The target is guanyl-specific ribonuclease Pc from leotiomyceta.

Target sequence: ACAATCGSVCYTSSAISAAQEAGYDLYSANDDVSNYPHEYRNYEGFDFPVSGTYYEFPILRSGAVYSGNSPGADRVVFNGNDQLAGVITHTGASGNNFVACD

Starting minibinder sequence: RLPRRQQRVLERYRVRLYREARRNPRVAGITRIELDDRAEWFIRDYFAQNPDDETEDVEALFQ

This is the structural model for those sequences.
């Protein structure tokens, strides 16, 4: 079952958790892969269920954990306490904006 | 690995995006890293969908 759907792309809970874990592990080590993770300041005004400073990290349609190269259109967003804020995507958004995945 | 033409379009788009962000209070404080991420994705996606487009006209991309 899909825990998030970005356009037509289904992400399972395990896919989201794997991306979040990879992103948070890098964040907590003060490290990155191609500048991910980095702060996402919620410019789109999403109503995230958790508060704090948000960070974005790619989630890949292939199911692999992002390790560089193209980040694709989709991001997991988590806070500094490793709480999932949401999954967002460029797919279906105007210009370079994000929309929330369903 | 963008072709040189597309790399020039990306750079022009990025510069325009930085200027527009400074003038828009809604995105006050947006970081350069966030803008770079958005610009690179947008330009790569555009040319992936329009592989034969030889335009260097950045203004059409801001519609």

All structures and changes in binding described here are computed predictions, not laboratory measurements.

## Round 1: Val27Leu

If Val27Leu is introduced into the binder, predicted binding stays about the same. This loop position rests against target Tyr43 with either side chain, so leucine's extra carbon appears to add little. The starting sequence remains the working design.

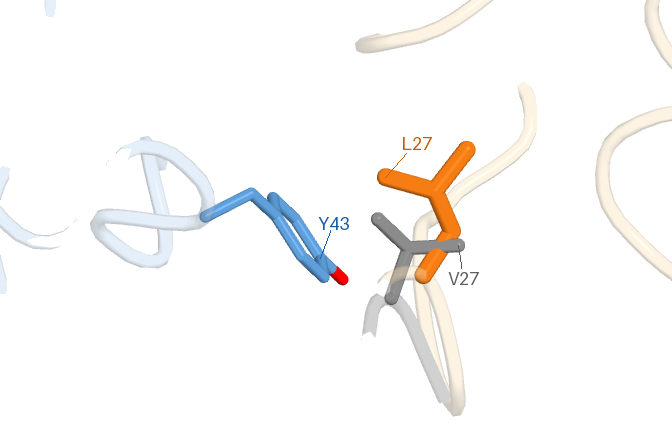
Val27Leu beside target Tyr43, with the old side chain in gray, the new one in orange and the target in blue. Only one of the repeated predictions is pictured each time, with dashes for its possible hydrogen bonds; the text goes by what most predictions agree on, which may be fewer bonds.

## Round 2: Leu17Ser and Glu34Phe

For Leu17Ser with Glu34Phe, the call is worse predicted binding. In the working design, Leu17 in helix 1 only grazes target Asn96. Glu34 in helix 2 hydrogen-bonds to target His38 and lies against target Tyr43, though near the like charge of target Glu56.

The variant cannot be placed reliably on the target. Losing the hydrogen bond may hurt, as may losing a leucine that could support the fold, but the effects cannot be separated. Neither change is kept.

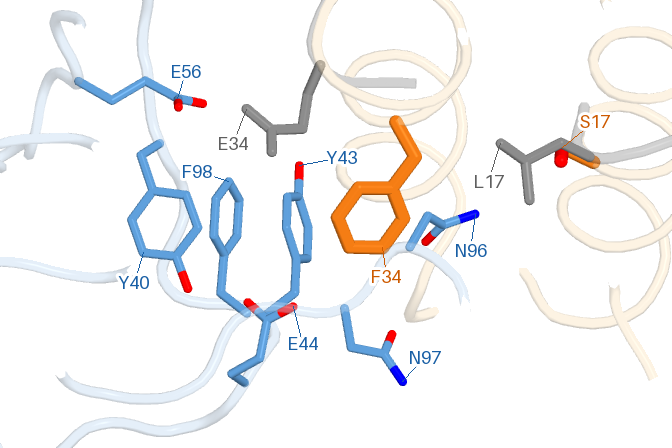
Leu17Ser and Glu34Phe laid onto the earlier pose, with target residues including Tyr43, Glu56 and Asn96.

## Round 3: Ile30Leu

The model says Ile30Leu leaves binding about where it was. Both isomers sit against target Tyr43 from a binder loop. Binder Arg26 gains a backbone hydrogen bond to that tyrosine and binder Glu34 meets target Arg41, without evident benefit. The working design keeps Ile30.

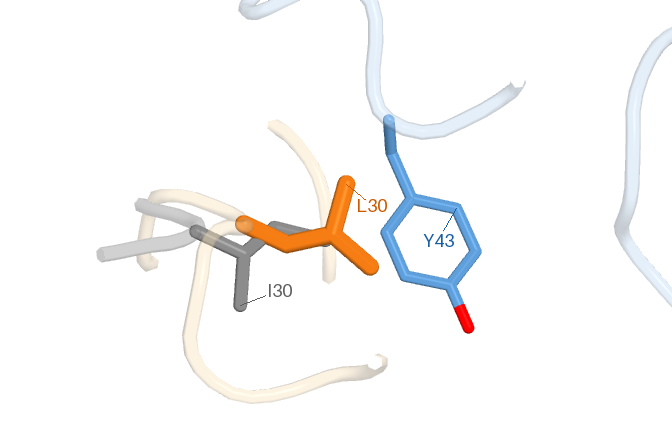
Ile30Leu next to target Tyr43.

## Round 4: Ala60Pro and Phe62Leu

With Ala60Pro and Phe62Leu in place, predicted binding is far stronger than for the working design. Neither position, in the binder's C-terminal loop, holds a consistent target contact beforehand. Now Pro60 rests on target Gly95 and the backbone of binder Leu61 hydrogen-bonds to target Asn96, while Leu62 still has no settled partner.

Proline restricts the backbone and may steady the tail against this target loop, although neither change is tested alone. Both enter the working design.

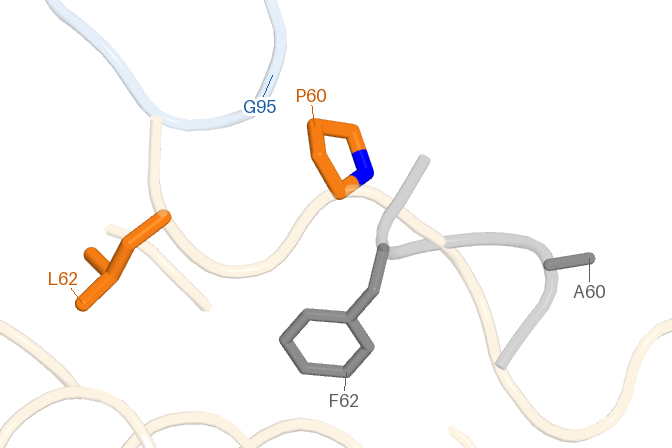
Ala60Pro and Phe62Leu with target Gly95, the old binder laid onto the new pose.

## Round 5: Trp41Gln

Trp41Gln against the working design: a large predicted advantage to the working design. Trp41 in helix 2 covers target Gly72, Ala73 and His90, whereas the variant has no dependable pose. Small residues leave backbone exposed for a broad ring to lie on, and a flexible, polar glutamine probably cannot cover the same surface. Trp41 stays.

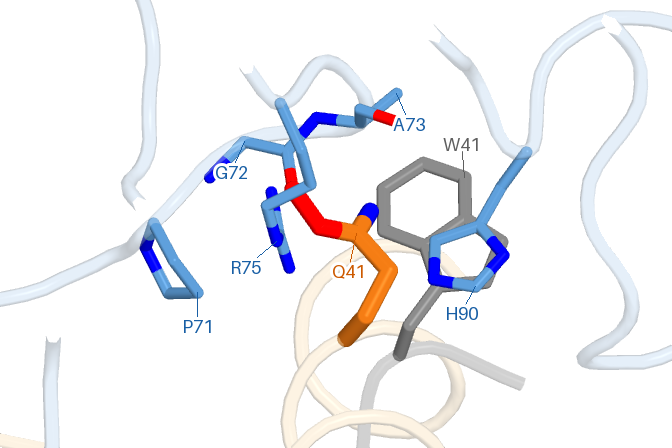
Trp41Gln among target Pro71, Gly72, Ala73, Arg75 and His90.

## Round 6: Leu17Ile

With Leu17Ile, the binder is expected to bind about as well as before. Either side chain only brushes target Asn96 from helix 1, so the altered branching probably matters little to the interface. The change is not carried forward.

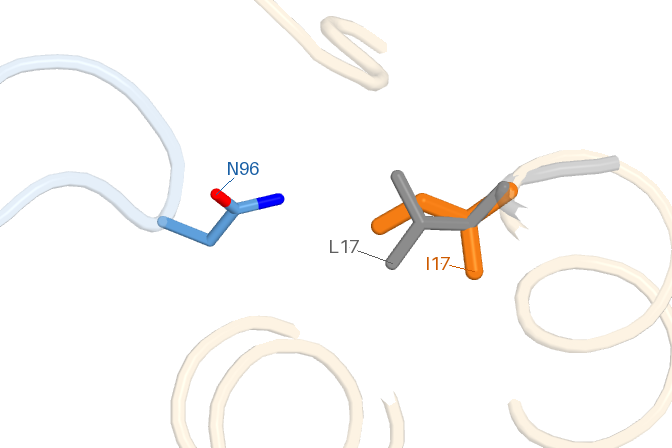
Leu17Ile near target Asn96.

## Round 7: Arg38Asn

If Arg38Asn is introduced, the predicted verdict is severe impairment. Binder Arg38, in helix 2, forms a salt bridge with target Glu44, hydrogen-bonds to the backbone of target Asn96, and lies along target Asn96 and Phe98. No trustworthy pose emerges with asparagine, which is uncharged and probably too short to span these partners. Arg38 is retained.

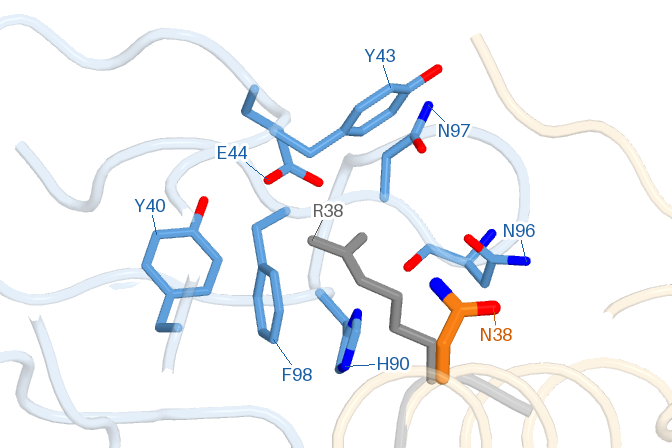
Arg38Asn laid onto the earlier pose, with target residues including Glu44, Asn96 and Phe98.

## Round 8: Phe42Thr

For Phe42Thr, the computed call is far worse binding. The ring of Phe42, in helix 2, lies against target Gly95 and Asn96. The variant's placement is uncertain, but a small, polar threonine would likely leave that stretch uncovered. The change is dropped.

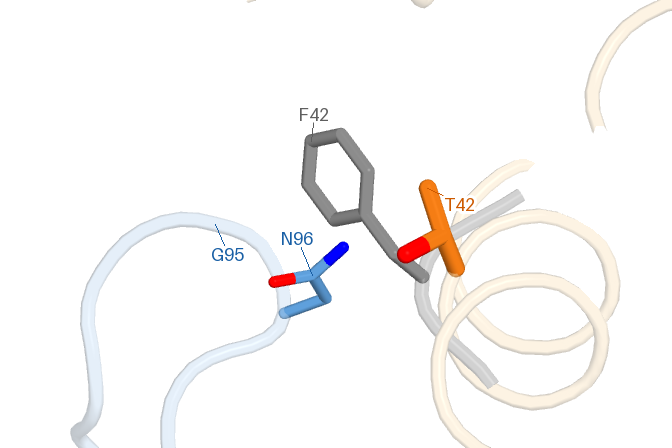
Phe42Thr beside target Gly95 and Asn96.

## Round 9: Phe42Val

The model says Phe42Val greatly weakens the interface, and it again finds no reliable pose. Valine resembles threonine in shape but is nonpolar, so hydrophobicity alone seems insufficient. Contact with target Gly95 and Asn96 probably depends on the reach or flat face of Phe42, which stays.

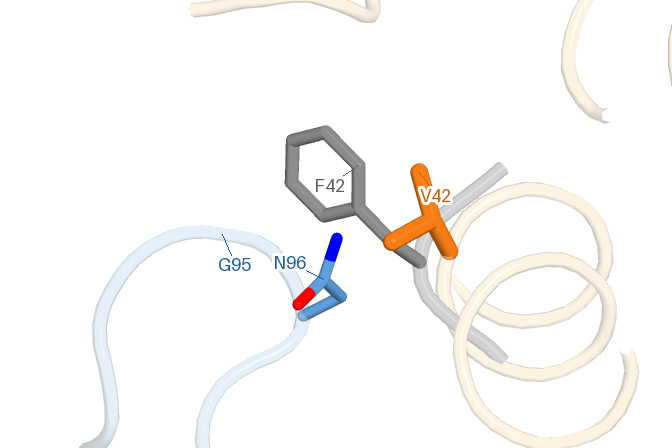
Phe42Val beside target Gly95 and Asn96.

## Round 10: Ile33His and Arg38His

With Ile33His and Arg38His in helix 2, predicted binding is far weaker than for the working design. Beforehand, binder Ile33 touches target His38, and binder Arg38 links target Glu44, Asn96 and Phe98. The variant's contacts cannot be assigned.

Histidine is shorter than arginine and mostly neutral, so a lost salt bridge is a plausible cause, though position 33 may contribute too. Both changes are set aside.

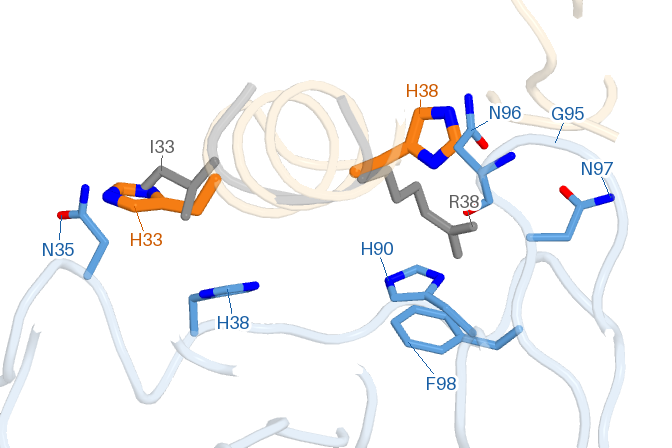
Ile33His and Arg38His laid onto the earlier pose, with target residues including Asn35, His38, Asn96 and Phe98.

## Round 11: Tyr13Arg

Tyr13Arg against the working design: the prediction strongly favors the working design. Tyr13 in helix 1 hydrogen-bonds to target Asn96, and the variant finds no convincing placement. Arginine can also donate hydrogen bonds, so the rigid ring may matter for holding the polar group in position. Tyr13 is kept.

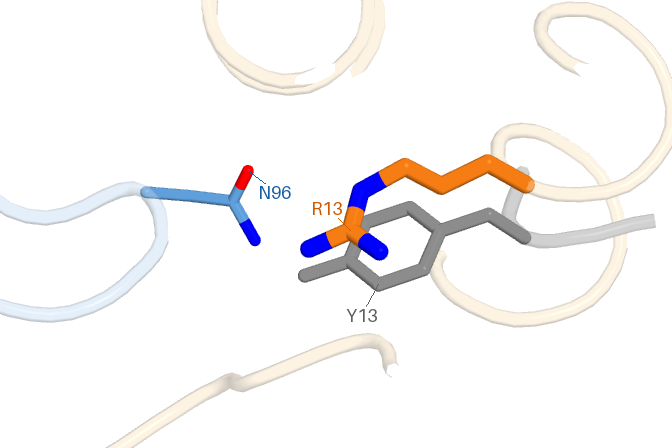
Tyr13Arg near target Asn96.

## Round 12: Val27Thr

With Val27Thr, the binder is expected to bind the target better. Threonine preserves this loop position's contact with target Tyr43, and neighboring binder Arg26 now touches and hydrogen-bonds to the same tyrosine. Whereas the larger leucine makes no difference, a hydroxyl on a valine-sized side chain may help the loop settle. Thr27 joins the working design.

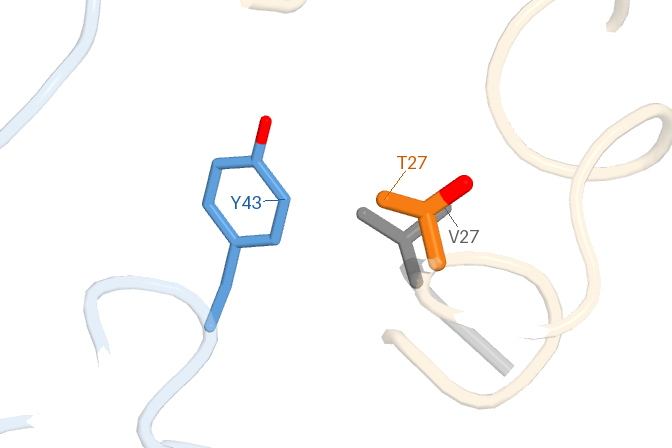
Val27Thr next to target Tyr43.

## Round 13: Arg38Trp

If Arg38Trp is introduced, predicted binding falls sharply, and the complex has no well-defined pose. Tryptophan offers bulk but cannot form the salt bridge to target Glu44, and it may fit poorly beside target Asn96 and Phe98. Together with the asparagine and histidine variants, this suggests a need for both reach and positive charge. Arg38 remains.

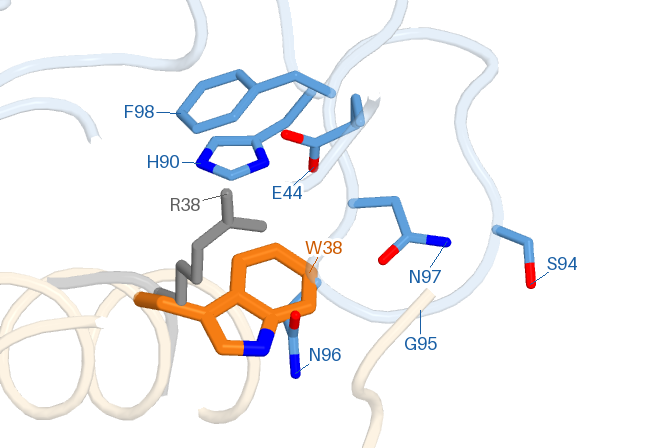
Arg38Trp laid onto the earlier pose, with target residues including Glu44, His90, Asn96 and Phe98.

## Round 14: Asp37Gln

For Asp37Gln, the call is better predicted binding. Asp37 in helix 2 forms a salt bridge with target Arg75 but also sits near negatively charged target Glu56. Glutamine gives up both charge interactions while keeping the hydrogen bond to target Tyr36 and the packing against target Tyr36 and His38.

Binder Glu34 is also no longer close to target Glu56. Relief from repulsion plausibly outweighs the lost salt bridge, and Gln37 is carried forward.

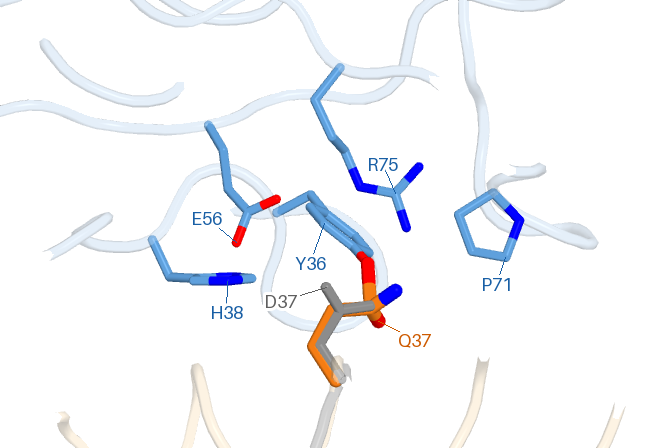
Asp37Gln among target Tyr36, His38, Glu56, Pro71 and Arg75.

## Round 15: Gly29Glu and Gln37His

The model says Gly29Glu with Gln37His leaves binding about the same. In the binder loop, Glu29 keeps glycine's backbone hydrogen bond to target Arg41 and adds a salt bridge to it. His37 trades the hydrogen bond to target Tyr36 for bonds to target His38 and the backbone of target Ser34, and rests against target Asn35 and Tyr36.

Binder Arg26 gains a hydrogen bond to the backbone of target Tyr43, while binder Glu34 touches target His38 but is again near target Glu56. Gains and costs may cancel, though the contacts do not settle this. Neither change is adopted.

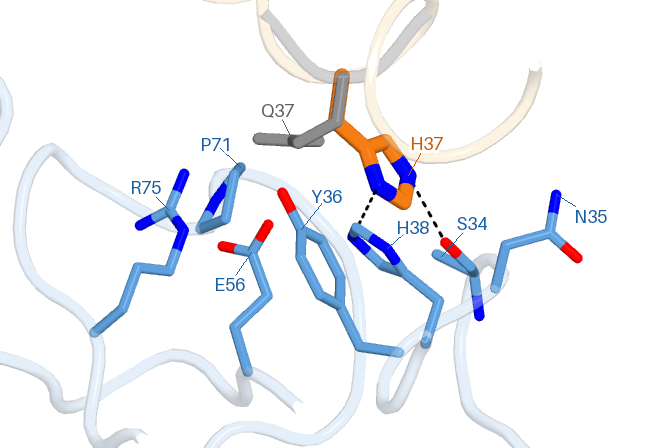
Gln37His with target residues including Ser34, Asn35, Tyr36 and His38.

## Round 16: Ile33Ala

With Ile33Ala in place, predicted binding is far weaker than for the working design. Ile33 in helix 2 spans target Asn35 and His38, while alanine reaches only the histidine. Reduced packing probably contributes, though this modest loss of contact hardly explains so large a drop. Ile33 stays.

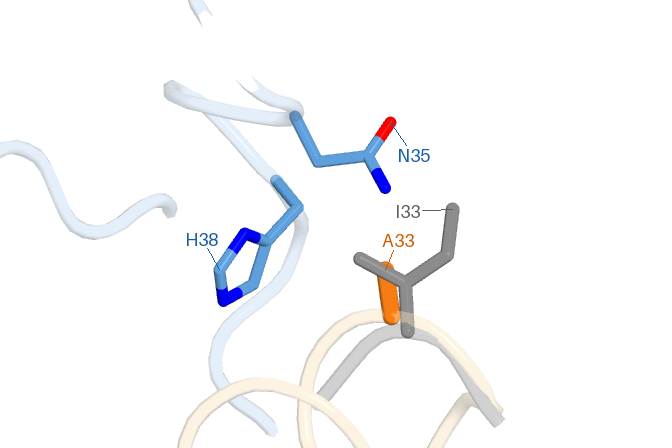
Ile33Ala beside target Asn35 and His38.

## The resulting design

The best design overall carries Val27Thr, Asp37Gln, Ala60Pro and Phe62Leu. Its interface is confidently modelled, and it is predicted to bind far better than the start.

Final sequence: RLPRRQQRVLERYRVRLYREARRNPRTAGITRIELDQRAEWFIRDYFAQNPDDETEDVEPLLQ

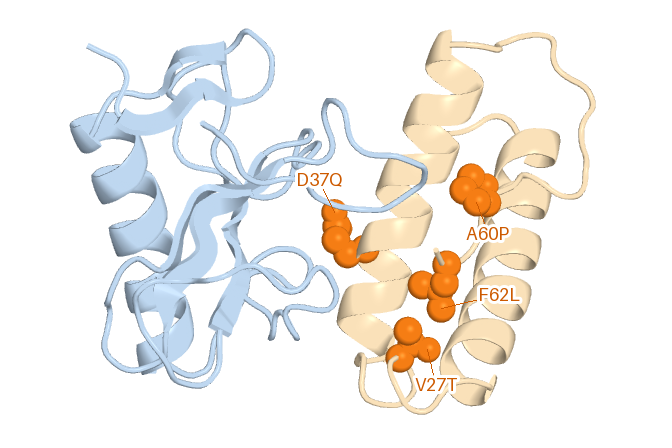
The whole final complex, with the target in pale blue, the binder in pale orange and side chains that differ from the start as orange spheres.

## What the target wants

The predictions favor an interface centered on binder helix 2. It needs a long, positive Arg38 for target Glu44, a broad Trp41 ring over target Ala73 and His90, an aromatic Phe42 on target Gly95 and Asn96, and a bulky Ile33 against target Asn35 and His38. At binder position 37, neutral glutamine is preferred to aspartate, probably because target Glu56 is near.

Around this core, the predictions favor binder Tyr13 bonded to target Asn96, a small, polar Thr27 at target Tyr43, and the Pro60 and Leu62 pair in the tail. Conservative hydrophobic swaps at binder positions 17 and 30 are tolerated. The changes to avoid are shrinking positions 33, 41 or 42, replacing Arg38, and putting arginine at position 13.